The target is heat shock protein 15 from Coprothermobacter, possibly one domain of it: MRLDKFLKESGIIKRRTLAQRIIQAGYVKINGKLAKQSDPVKVDDMIEVDTPVAYTRYVVINVERPSKAELQERIKKTDDFS

The starting binder is an antibody Fv: VH: EVQLQESGAELMKPGASVKISCKATGYNFKSSVMEWIKQRPGHSLEWIGEIFPFNGKAYYNEKVKGKVTFTADASSNTAYMQLSSLTSEDSAVYYCARKTSGLKYWGQGTTLTVSS VL: DIELTQSPATLSVTPGDSVSLSCRASQSVLQVLHWYQQKSHESPRLLIKYASVLASGIPSRFSGSGSGTDFTLSINSVETEDFGVYFCQQSLYSPSTFGGGTKLDIK

Predicted structure:
């Protein structure tokens, strides 16, 4: 599944157009490397969403019907919201 | 309160190996990436790489491939960096840092001196 | 690897002066550039993230600007506690890289 679709389908980002924008802005990495909108998402990938207001990590469990509830862990750093 | 406590200074001979520790408190260690940064005297900072303690996966700067190994122990909230086959080029301060939007939280640094 | 060139290498100022420090990237890093202050025998301190966002607890006399390849850290009315070395860092591409630093000397 494409990264931009996966972010939307998993509920990490509510709108696909927003997911595309944050990927293009350089805010998304797969396995530590800068990601592109069309990059394939695989089981066990680490996805990092790192913006000026929040830094969150996800481990991909299922790519066919992804959701936040299916991720083993969602990481939030509350001290980064300032 | 986030705190990163590194192990003490090391004086080593060329060819030896050393293991530097970074104990984390005040946040979810397993769920946060830990970065390692090198600083030689009078030089800039150099990113060595990072480890994700959740799954133990590590990513290294190509320049240090084969020299450096990261591990993490989630039961003790401690990240480790092992350097092998030490040379004088490895003499530096080594920092651990919790990966954030920009690196806000740093260890105090571990000074490694390699001399014959 | 992305090279970050900082200028000037050293800057001597009087408290109350306003200064600008430059960081130039060898290729575009978008806005994914951060600024740090490091005082003697201390860990780096995050000042600015994402080119222009002030980190928590940092005085408002610090500001950042730029995108792409050219970035500036500005200090409005330098204070005596501001002396030290300033580093820029890009974290867009792996490996993340740092500039060579600008030393700010306070007279």
């Amino acid at each position: 599944m494409r990264l931009d679709k996966f972010l939307k389908e998993s509920g990490i980002i509510k709108r696909r157009t927003l997911a595309q924008r944050i990927i293009q802005a350089g805010y998304v990495k797969i396995n530590g490397k800068l990601a592109k909108q069309s990059d394939p998402v695989k089981v066990d990938d680490m996805i990092e969403v790192d913006t000026p207001v929040a830094y969150t990590r996800y481990v991909v469990i299922n790519v066919e019907r992804p959701s936040k509830a299916e991720l083993q862990e969602r990481i939030k750093k509350t001290d980064d919201f300032s | 309160e986030v705190q990163l406590q590194e192990s003490g200074a090391e004086l080593m001979k060329p060819g030896a190996s050393v293991k530097i520790s970074c104990k984390a408190t005040g946040y979810n260690f397993k769920s946060s990436v830990m970065e390692w940064i090198k600083q030689r005297p009078g030089h800039s900072l150099e990113w060595i790489g990072e480890i994700f303690p959740f799954n133990g996966k590590a990513y290294y700067n190509e320049k240090v491939k084969g020299k450096v190994t990261f591990t993490a122990d989630a039961s003790s909230n401690t990240a480790y960096m092992q350097l092998s086959s030490l040379t004088s080029e490895d003499s530096a301060v080594y920092y651990c840092a919790r990966k954030t939007s920009g690196l806000k939280y740093w260890g105090q640094g571990t000074t490694l001196t390699v001399s014959s | 690897d992305i090279e970050l060139t900082q200028s000037p290498a050293t800057l001597s100022v009087t408290p109350g002066d306003s200064v600008s420090l430059s960081c130039r990237a060898s290729q575009s890093v978008l806005q994914v550039l951060h600024w740090y202050q490091q005082k003697s025998h201390e860990s780096p301190r995050l000042l600015i993230k994402y080119a222009s966002v002030l980190a928590s607890g940092i005085p408002s006399r610090f500001s950042g600007s730029g995108s792409g390849t050219d970035f500036t850290l500005s200090i409005n009315s330098v204070e005596t506690e501001d002396f030290g070395v300033y580093f820029c860092q890009q974290s867009l591409y792996s490996p993340s890289t740092f500039g060579g630093g600008t030393k700010l000397d306070i007279k």

The site spans strand residues including Lys29, Met46, Glu48, Asp50 and Tyr55, helical Ala25, and loop residues including Gly26, Leu34 and Pro52. Binder residues carry H: (heavy chain) or L: (light chain), target residues have no prefix, and numbering is sequential along each chain. All structures and changes in binding are computed predictions, not measurements.

## Mutant 1: L:30 and L:92

Swapping L:leucine 30 to glycine (CDR-L1) and L:leucine 92 to tryptophan (CDR-L3) is predicted to impair binding severely. L:Leu30 originally rests against Ala25, and L:Leu92 against Gly26 and Leu34. The mutant cannot be placed reliably, so lost packing and excess bulk are only possible causes. The start remains the running best.

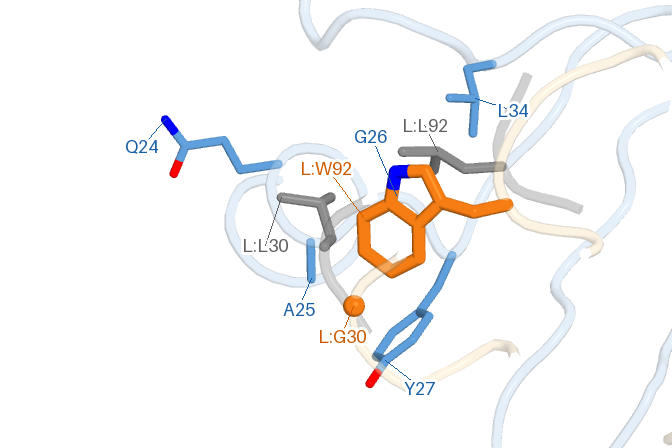
L:Leu30 to glycine and L:Leu92 to tryptophan near Ala25, Gly26 and Leu34, with old side chains gray, new ones orange and target residues blue. The close-ups each come from a single predicted structure, whose polar contacts are dashed; the text follows the consensus of the predictions, so the two can differ.

## Mutant 2: H:99 and L:31

Changing H:lysine 99 to leucine (CDR-H3) and L:glutamine 31 to isoleucine (CDR-L1) is expected to hurt badly. H:Lys99, though near the like-charged Lys29, forms a salt bridge with Glu48 and lies against Tyr55. L:Gln31 hydrogen-bonds to Tyr27 and the Ala25 backbone. Hydrocarbon side chains cannot make these polar links, which may explain why no dependable pose emerges. Neither swap is kept.

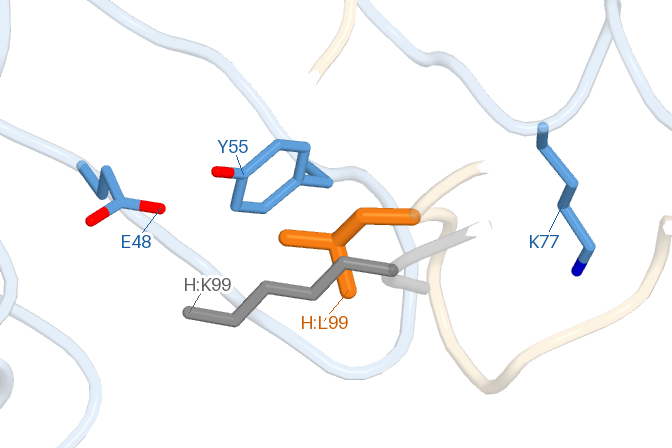
H:Lys99 to leucine, with Glu48 and Tyr55.

## Mutant 3: H:104 and L:52

Together, H:lysine 104 to alanine (CDR-H3) and L:serine 52 to asparagine (CDR-L2) are predicted to improve binding. Neither position holds a steady target contact before or after. Elsewhere, H:Tyr59 gains a hydrogen bond to Asn31, while those from H:Ser32 to Arg57 and L:Gln31 to Tyr27 disappear. The contacts leave the gain unexplained. This becomes the running best.

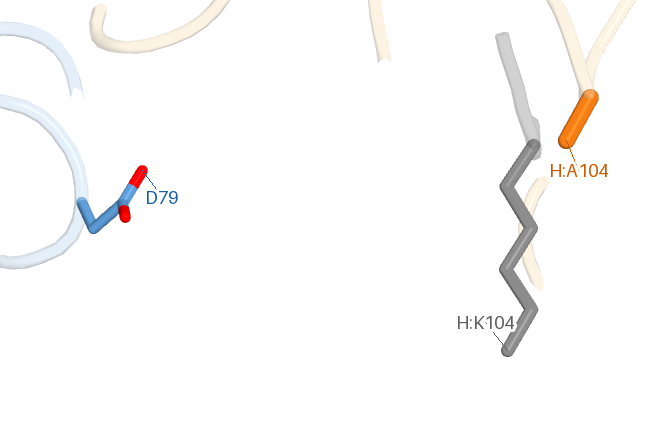
H:Lys104 to alanine, with Asp79.

## Mutant 4: H:54

H:phenylalanine 54 to isoleucine (CDR-H2) is expected to help greatly. The phenylalanine leans on Val59, whereas isoleucine only grazes Met46 and Val59. Neighboring H:Phe52 trades its contact with Val59 for one with Glu48, so the smaller side chain may let the loop settle better against the strands. The swap is carried forward.

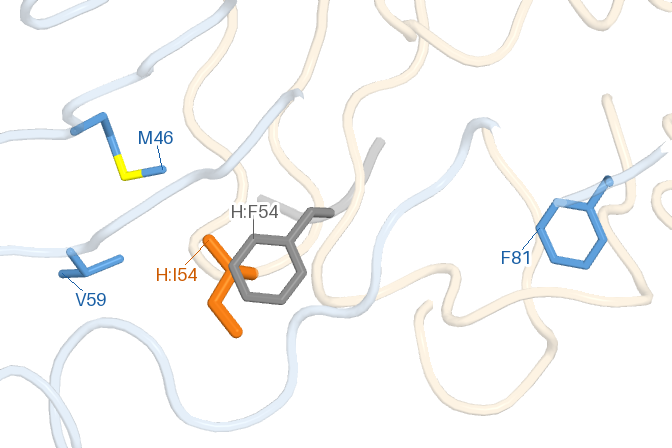
H:Phe54 to isoleucine, with Met46 and Val59.

## Mutant 5: H:54 and H:57

A large loss of binding is predicted for H:isoleucine 54 to tyrosine with H:lysine 57 to glutamine, both in CDR-H2. Tyrosine contacts Val59 and Gln72 and hydrogen-bonds to Glu70, but glutamine loses the lysine's bond to the Asp44 backbone. The binder shifts, separating H:Phe52 from Glu48, H:Lys99 from Tyr55 and H:Ser101 from Thr51. The new contacts apparently do not repay these losses, and the running best stands.

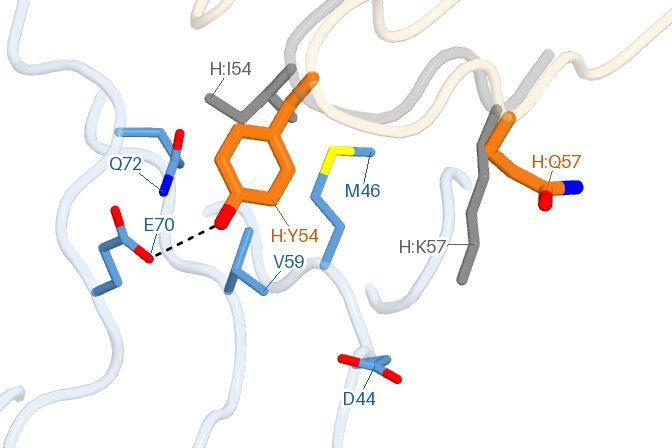
H:Ile54 to tyrosine and H:Lys57 to glutamine, with Asp44, Val59, Glu70 and Gln72.

## Mutant 6: H:59 and L:93

Pairing H:tyrosine 59 to glutamine (CDR-H2) with L:tyrosine 93 to aspartate (CDR-L3) is expected to hurt considerably. Glutamine preserves the contact with Asn31 and adds a hydrogen bond to its backbone. Aspartate only brushes Leu34, where the ring rested, and the pose moves, taking H:Phe52 off Glu48. A charge beside hydrophobic Leu34 is a plausible cost. Both swaps are dropped.

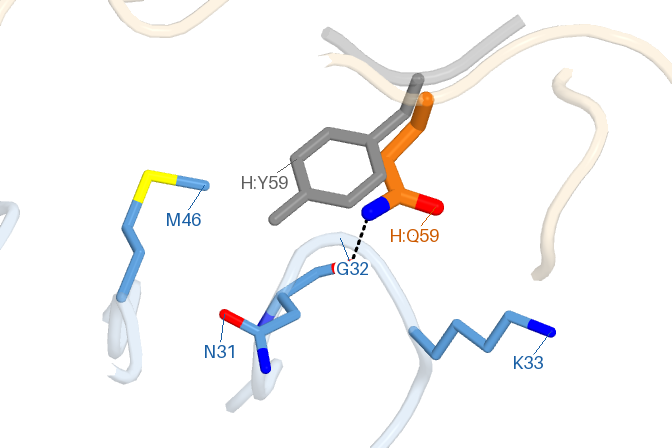
H:Tyr59 to glutamine, with Asn31 and Gly32.

## Mutant 7: H:53 and L:91

H:proline 53 to valine (CDR-H2) plus L:serine 91 to threonine (CDR-L3) is expected to help. Neither proline nor valine contacts the target steadily, and threonine retains the serine's backbone hydrogen bond to Lys29. H:Ser101 gains a bond to the Ala54 backbone, suggesting an indirect adjustment that cannot be assigned to either swap. Both join the running best.

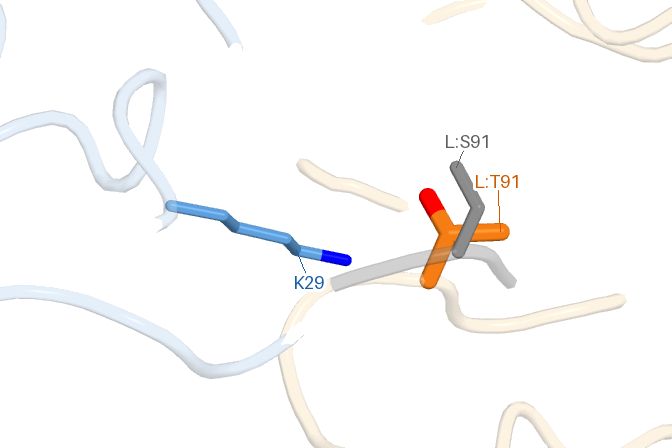
L:Ser91 to threonine, with Lys29.

## Mutant 8: L:91 and L:94

In CDR-L3, L:threonine 91 to methionine with L:serine 94 to glycine is predicted to impair binding. The backbone bond to Lys29 survives, a faint contact between L:Ser94 and Gly32 goes, and L:Gln31 gains contacts with Ala25 and Tyr27. These changes do not explain the decline, though methionine's length or glycine's flexibility might. The running best is unchanged.

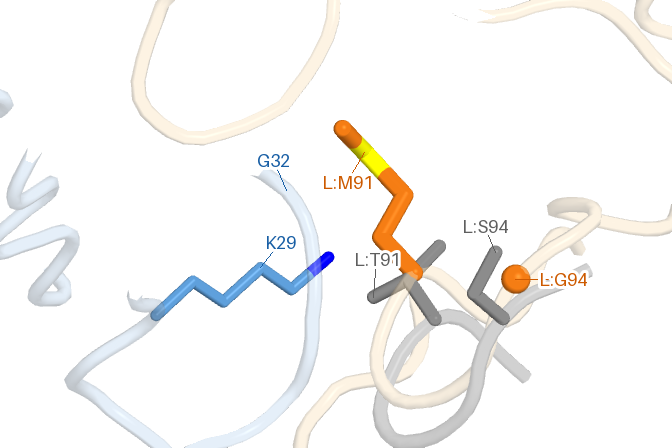
L:Thr91 to methionine and L:Ser94 to glycine, with Lys29 and Gly32.

## Mutant 9: L:92 and L:93

Binding is predicted to suffer heavily from L:leucine 92 to glutamate with L:tyrosine 93 to glycine, both in CDR-L3. Glutamate still meets Leu34 but loses Gly26, which L:Val32 picks up, while glycine gives up the ring's contact with Leu34. This nonpolar patch probably tolerates added charge and reduced cover poorly. The pair is set aside.

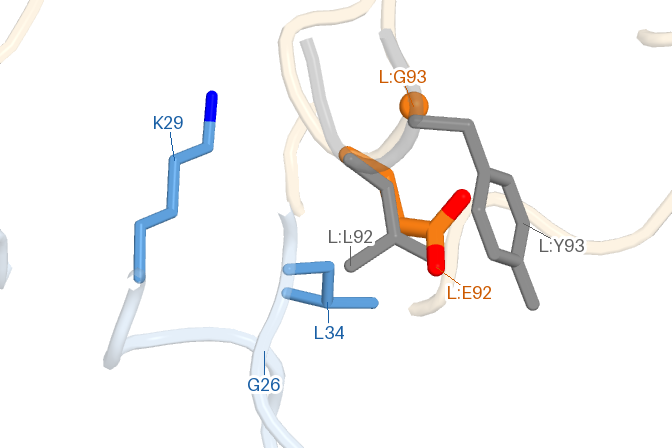
L:Leu92 to glutamate and L:Tyr93 to glycine, with Gly26 and Leu34.

## Mutant 10: H:32 and H:98

Combining H:serine 32 to tryptophan (CDR-H1) and H:arginine 98 to serine (CDR-H3) is expected to hurt. Light contacts vanish, from H:Ser32 to Arg57 and from H:Arg98 to Thr78 and Asp79, as does the bond from H:Ser101 to Ala54. Tryptophan finds no steady partner, and removing the arginine may cost attraction to Asp79. Neither swap is retained.

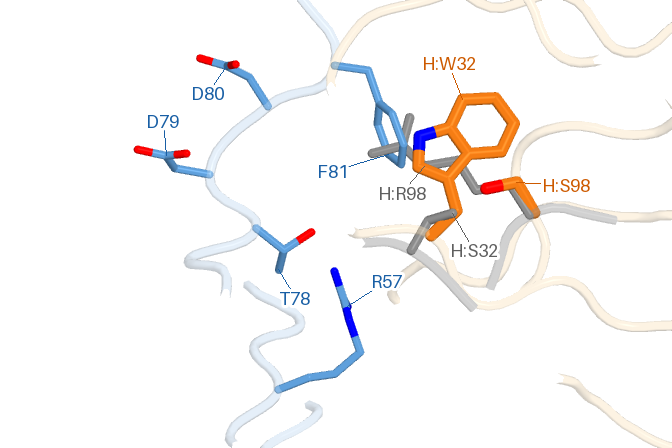
H:Ser32 to tryptophan and H:Arg98 to serine, with Arg57, Thr78 and Asp79.

## Mutant 11: H:100 and L:92

H:threonine 100 to tryptophan (CDR-H3) with L:leucine 92 to glutamine (CDR-L3) is predicted to impair binding sharply. The threonine skims Asp50 and Tyr55, whereas tryptophan reaches Ile75 and Phe81. Glutamine replaces leucine's packing with hydrogen bonds to Gly26 and Lys29. In the shifted pose, H:Ser101 loses Asp50 and Thr51 and H:Phe52 loses Glu48, which likely outweighs the gains. The running best holds.

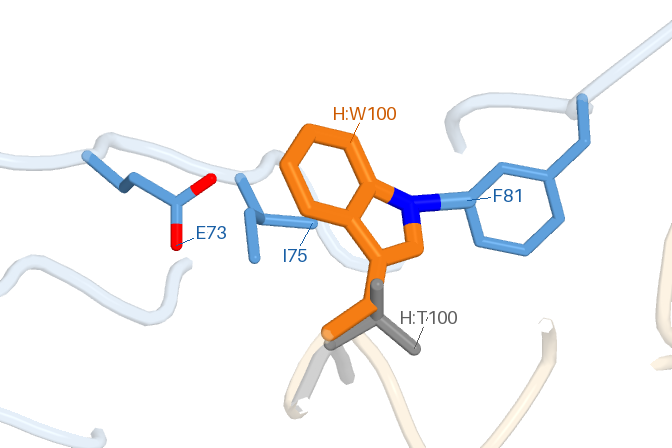
H:Thr100 to tryptophan, with Ile75 and Phe81, the old binder being laid onto the new pose.

## Mutant 12: H:101

On its own, H:serine 101 to arginine (CDR-H3) is expected to hurt greatly. Serine hydrogen-bonds to Asp50 and the Thr51 and Ala54 backbones. Arginine instead bonds to the Pro52 backbone and lies along Val53 and Tyr55. The binder moves, parting L:Lys49 from Pro52 and L:Tyr50 from Tyr27. Despite acidic Asp50, this spot seems to suit a small hydroxyl better than a long cation. Serine stays.

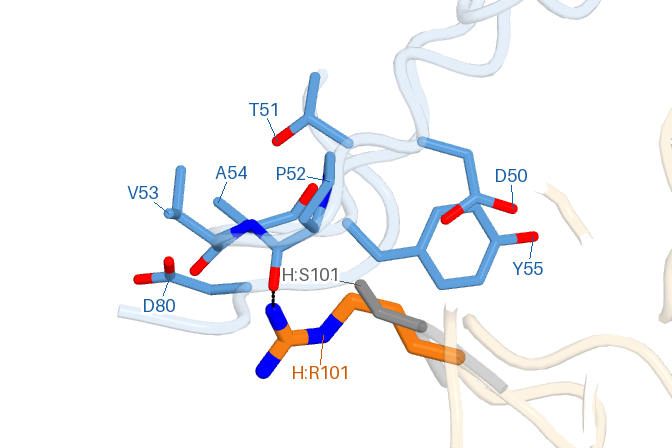
H:Ser101 to arginine, with Asp50 through Tyr55.

## Mutant 13: H:52

A steep drop in binding is predicted for H:phenylalanine 52 to leucine (CDR-H2). The ring spans Met46 and Glu48, while leucine reaches only Met46, and H:Ser101 also loses its bond to Ala54. A broad, flat side chain appears necessary to cover this strand, so phenylalanine is kept.

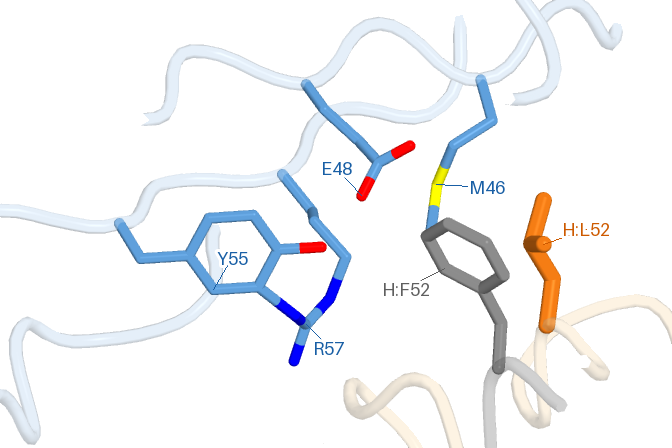
H:Phe52 to leucine, with Met46 and Glu48.

## Mutant 14: H:53 and H:54

In CDR-H2, H:valine 53 to proline with H:isoleucine 54 to tyrosine is predicted to impair binding strongly. H:53 still lacks steady contact, while tyrosine presses on Val59 where isoleucine was loose. As in mutant 5, the pose changes, H:Phe52 leaves Glu48 and H:Lys99 leaves Tyr55. The repetition implicates a ring at H:54, though the restored proline may contribute. Both swaps are discarded.

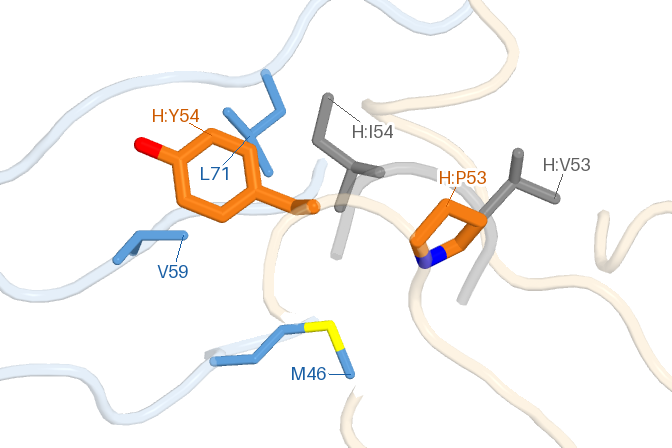
H:Val53 to proline and H:Ile54 to tyrosine, with Met46 and Val59.

## Mutant 15: L:93

L:tyrosine 93 to glutamine (CDR-L3) is expected neither to help nor to hurt. Firm contact with Leu34 becomes glancing, so the ring seems dispensable. The losses in mutants 6 and 9 more likely reflect aspartate or glycine here, or the accompanying swaps. The running best keeps tyrosine.

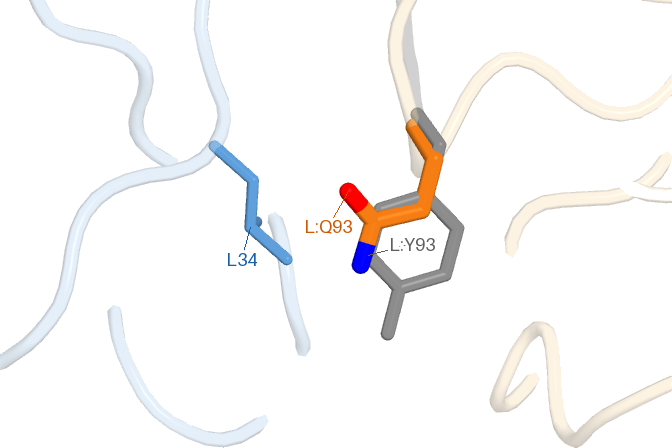
L:Tyr93 to glutamine, with Leu34.

## Mutant 16: H:59 and L:53

Predicted binding is about unchanged by H:tyrosine 59 to glycine (CDR-H2) with L:valine 53 to serine (CDR-L2). Glycine abandons Asn31, and serine, like valine, only skirts Pro52. The binder shifts, with H:Val33 leaving Arg57 and H:Ser31 meeting Thr78 and Asp79. The Asn31 contact may be minor or simply compensated. Nothing is carried forward.

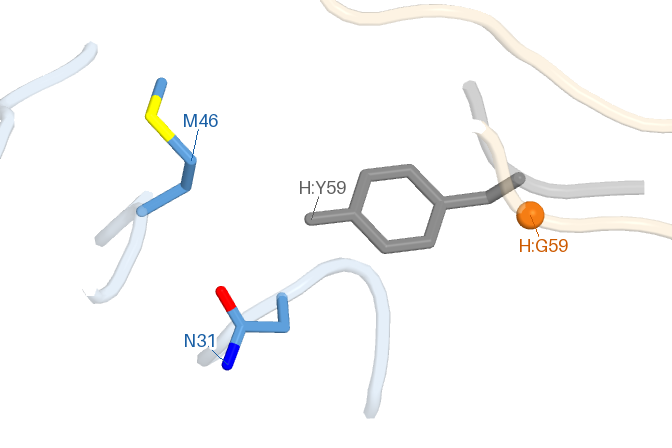
H:Tyr59 to glycine, with Asn31 and Met46.

## Mutant 17: H:59 and L:50

H:tyrosine 59 to asparagine (CDR-H2) with L:tyrosine 50 to leucine (CDR-L2) is expected to make little difference. Asparagine exchanges packing against Asn31 for a bond to its backbone. Leucine keeps the contacts with Tyr27, Asp50, Thr51 and Pro52 but loses the hydrogen bonds to Asp50. The shifted pose also loosens CDR-H3 from Thr51 and Tyr55 but relieves the like-charge pairing of H:Glu50 with Glu48, so gains and losses may cancel. The running best stays.

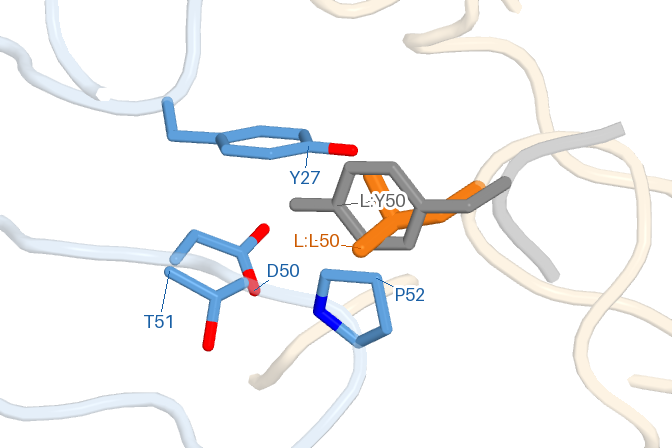
L:Tyr50 to leucine, with Tyr27, Asp50, Thr51 and Pro52.

## The resulting design

The best design overall is mutant 7: VH: EVQLQESGAELMKPGASVKISCKATGYNFKSSVMEWIKQRPGHSLEWIGEIFVINGKAYYNEKVKGKVTFTADASSNTAYMQLSSLTSEDSAVYYCARKTSGLAYWGQGTTLTVSS VL: DIELTQSPATLSVTPGDSVSLSCRASQSVLQVLHWYQQKSHESPRLLIKYANVLASGIPSRFSGSGSGTDFTLSINSVETEDFGVYFCQQTLYSPSTFGGGTKLDIK

It carries H:Val53, H:Ile54, H:Ala104, L:Asn52 and L:Thr91, has a confidently modelled interface, and is predicted to bind far better than the start.

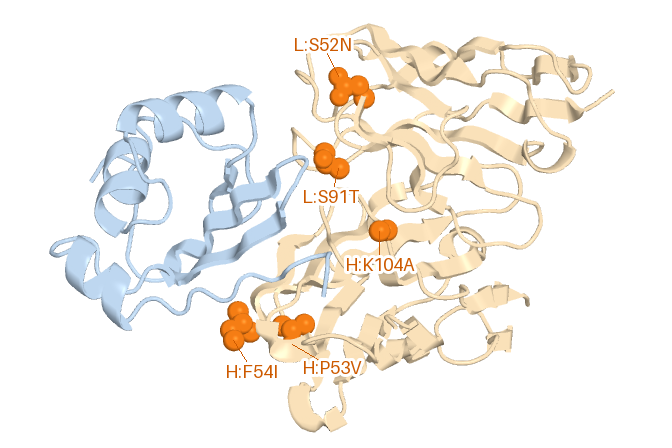
The whole final complex, with the target pale blue, the binder pale orange and side chains that differ from the start as orange spheres.

The predictions favor an aromatic H:52 across Met46 and Glu48, a compact aliphatic neighbor at H:54, and a small hydroxyl at H:101 for Asp50 and the adjoining backbone. Single swaps support each of these. Paired swaps suggest keeping H:Lys99 opposite Glu48, L:Leu30 against Ala25 and L:Leu92 against Gly26 and Leu34. L:Thr91 holds Lys29 through its backbone and L:Tyr50 covers Tyr27 and Pro52, with leucine possibly adequate at L:50. H:59 and L:93 appear more permissive.

The predictions disfavor rings at H:54, bulk in CDR-H3 at H:101 and perhaps H:100, and probably acidic side chains beside Leu34. New peripheral contacts bring no predicted gain when they come with a pose that pulls H:Phe52 off Glu48.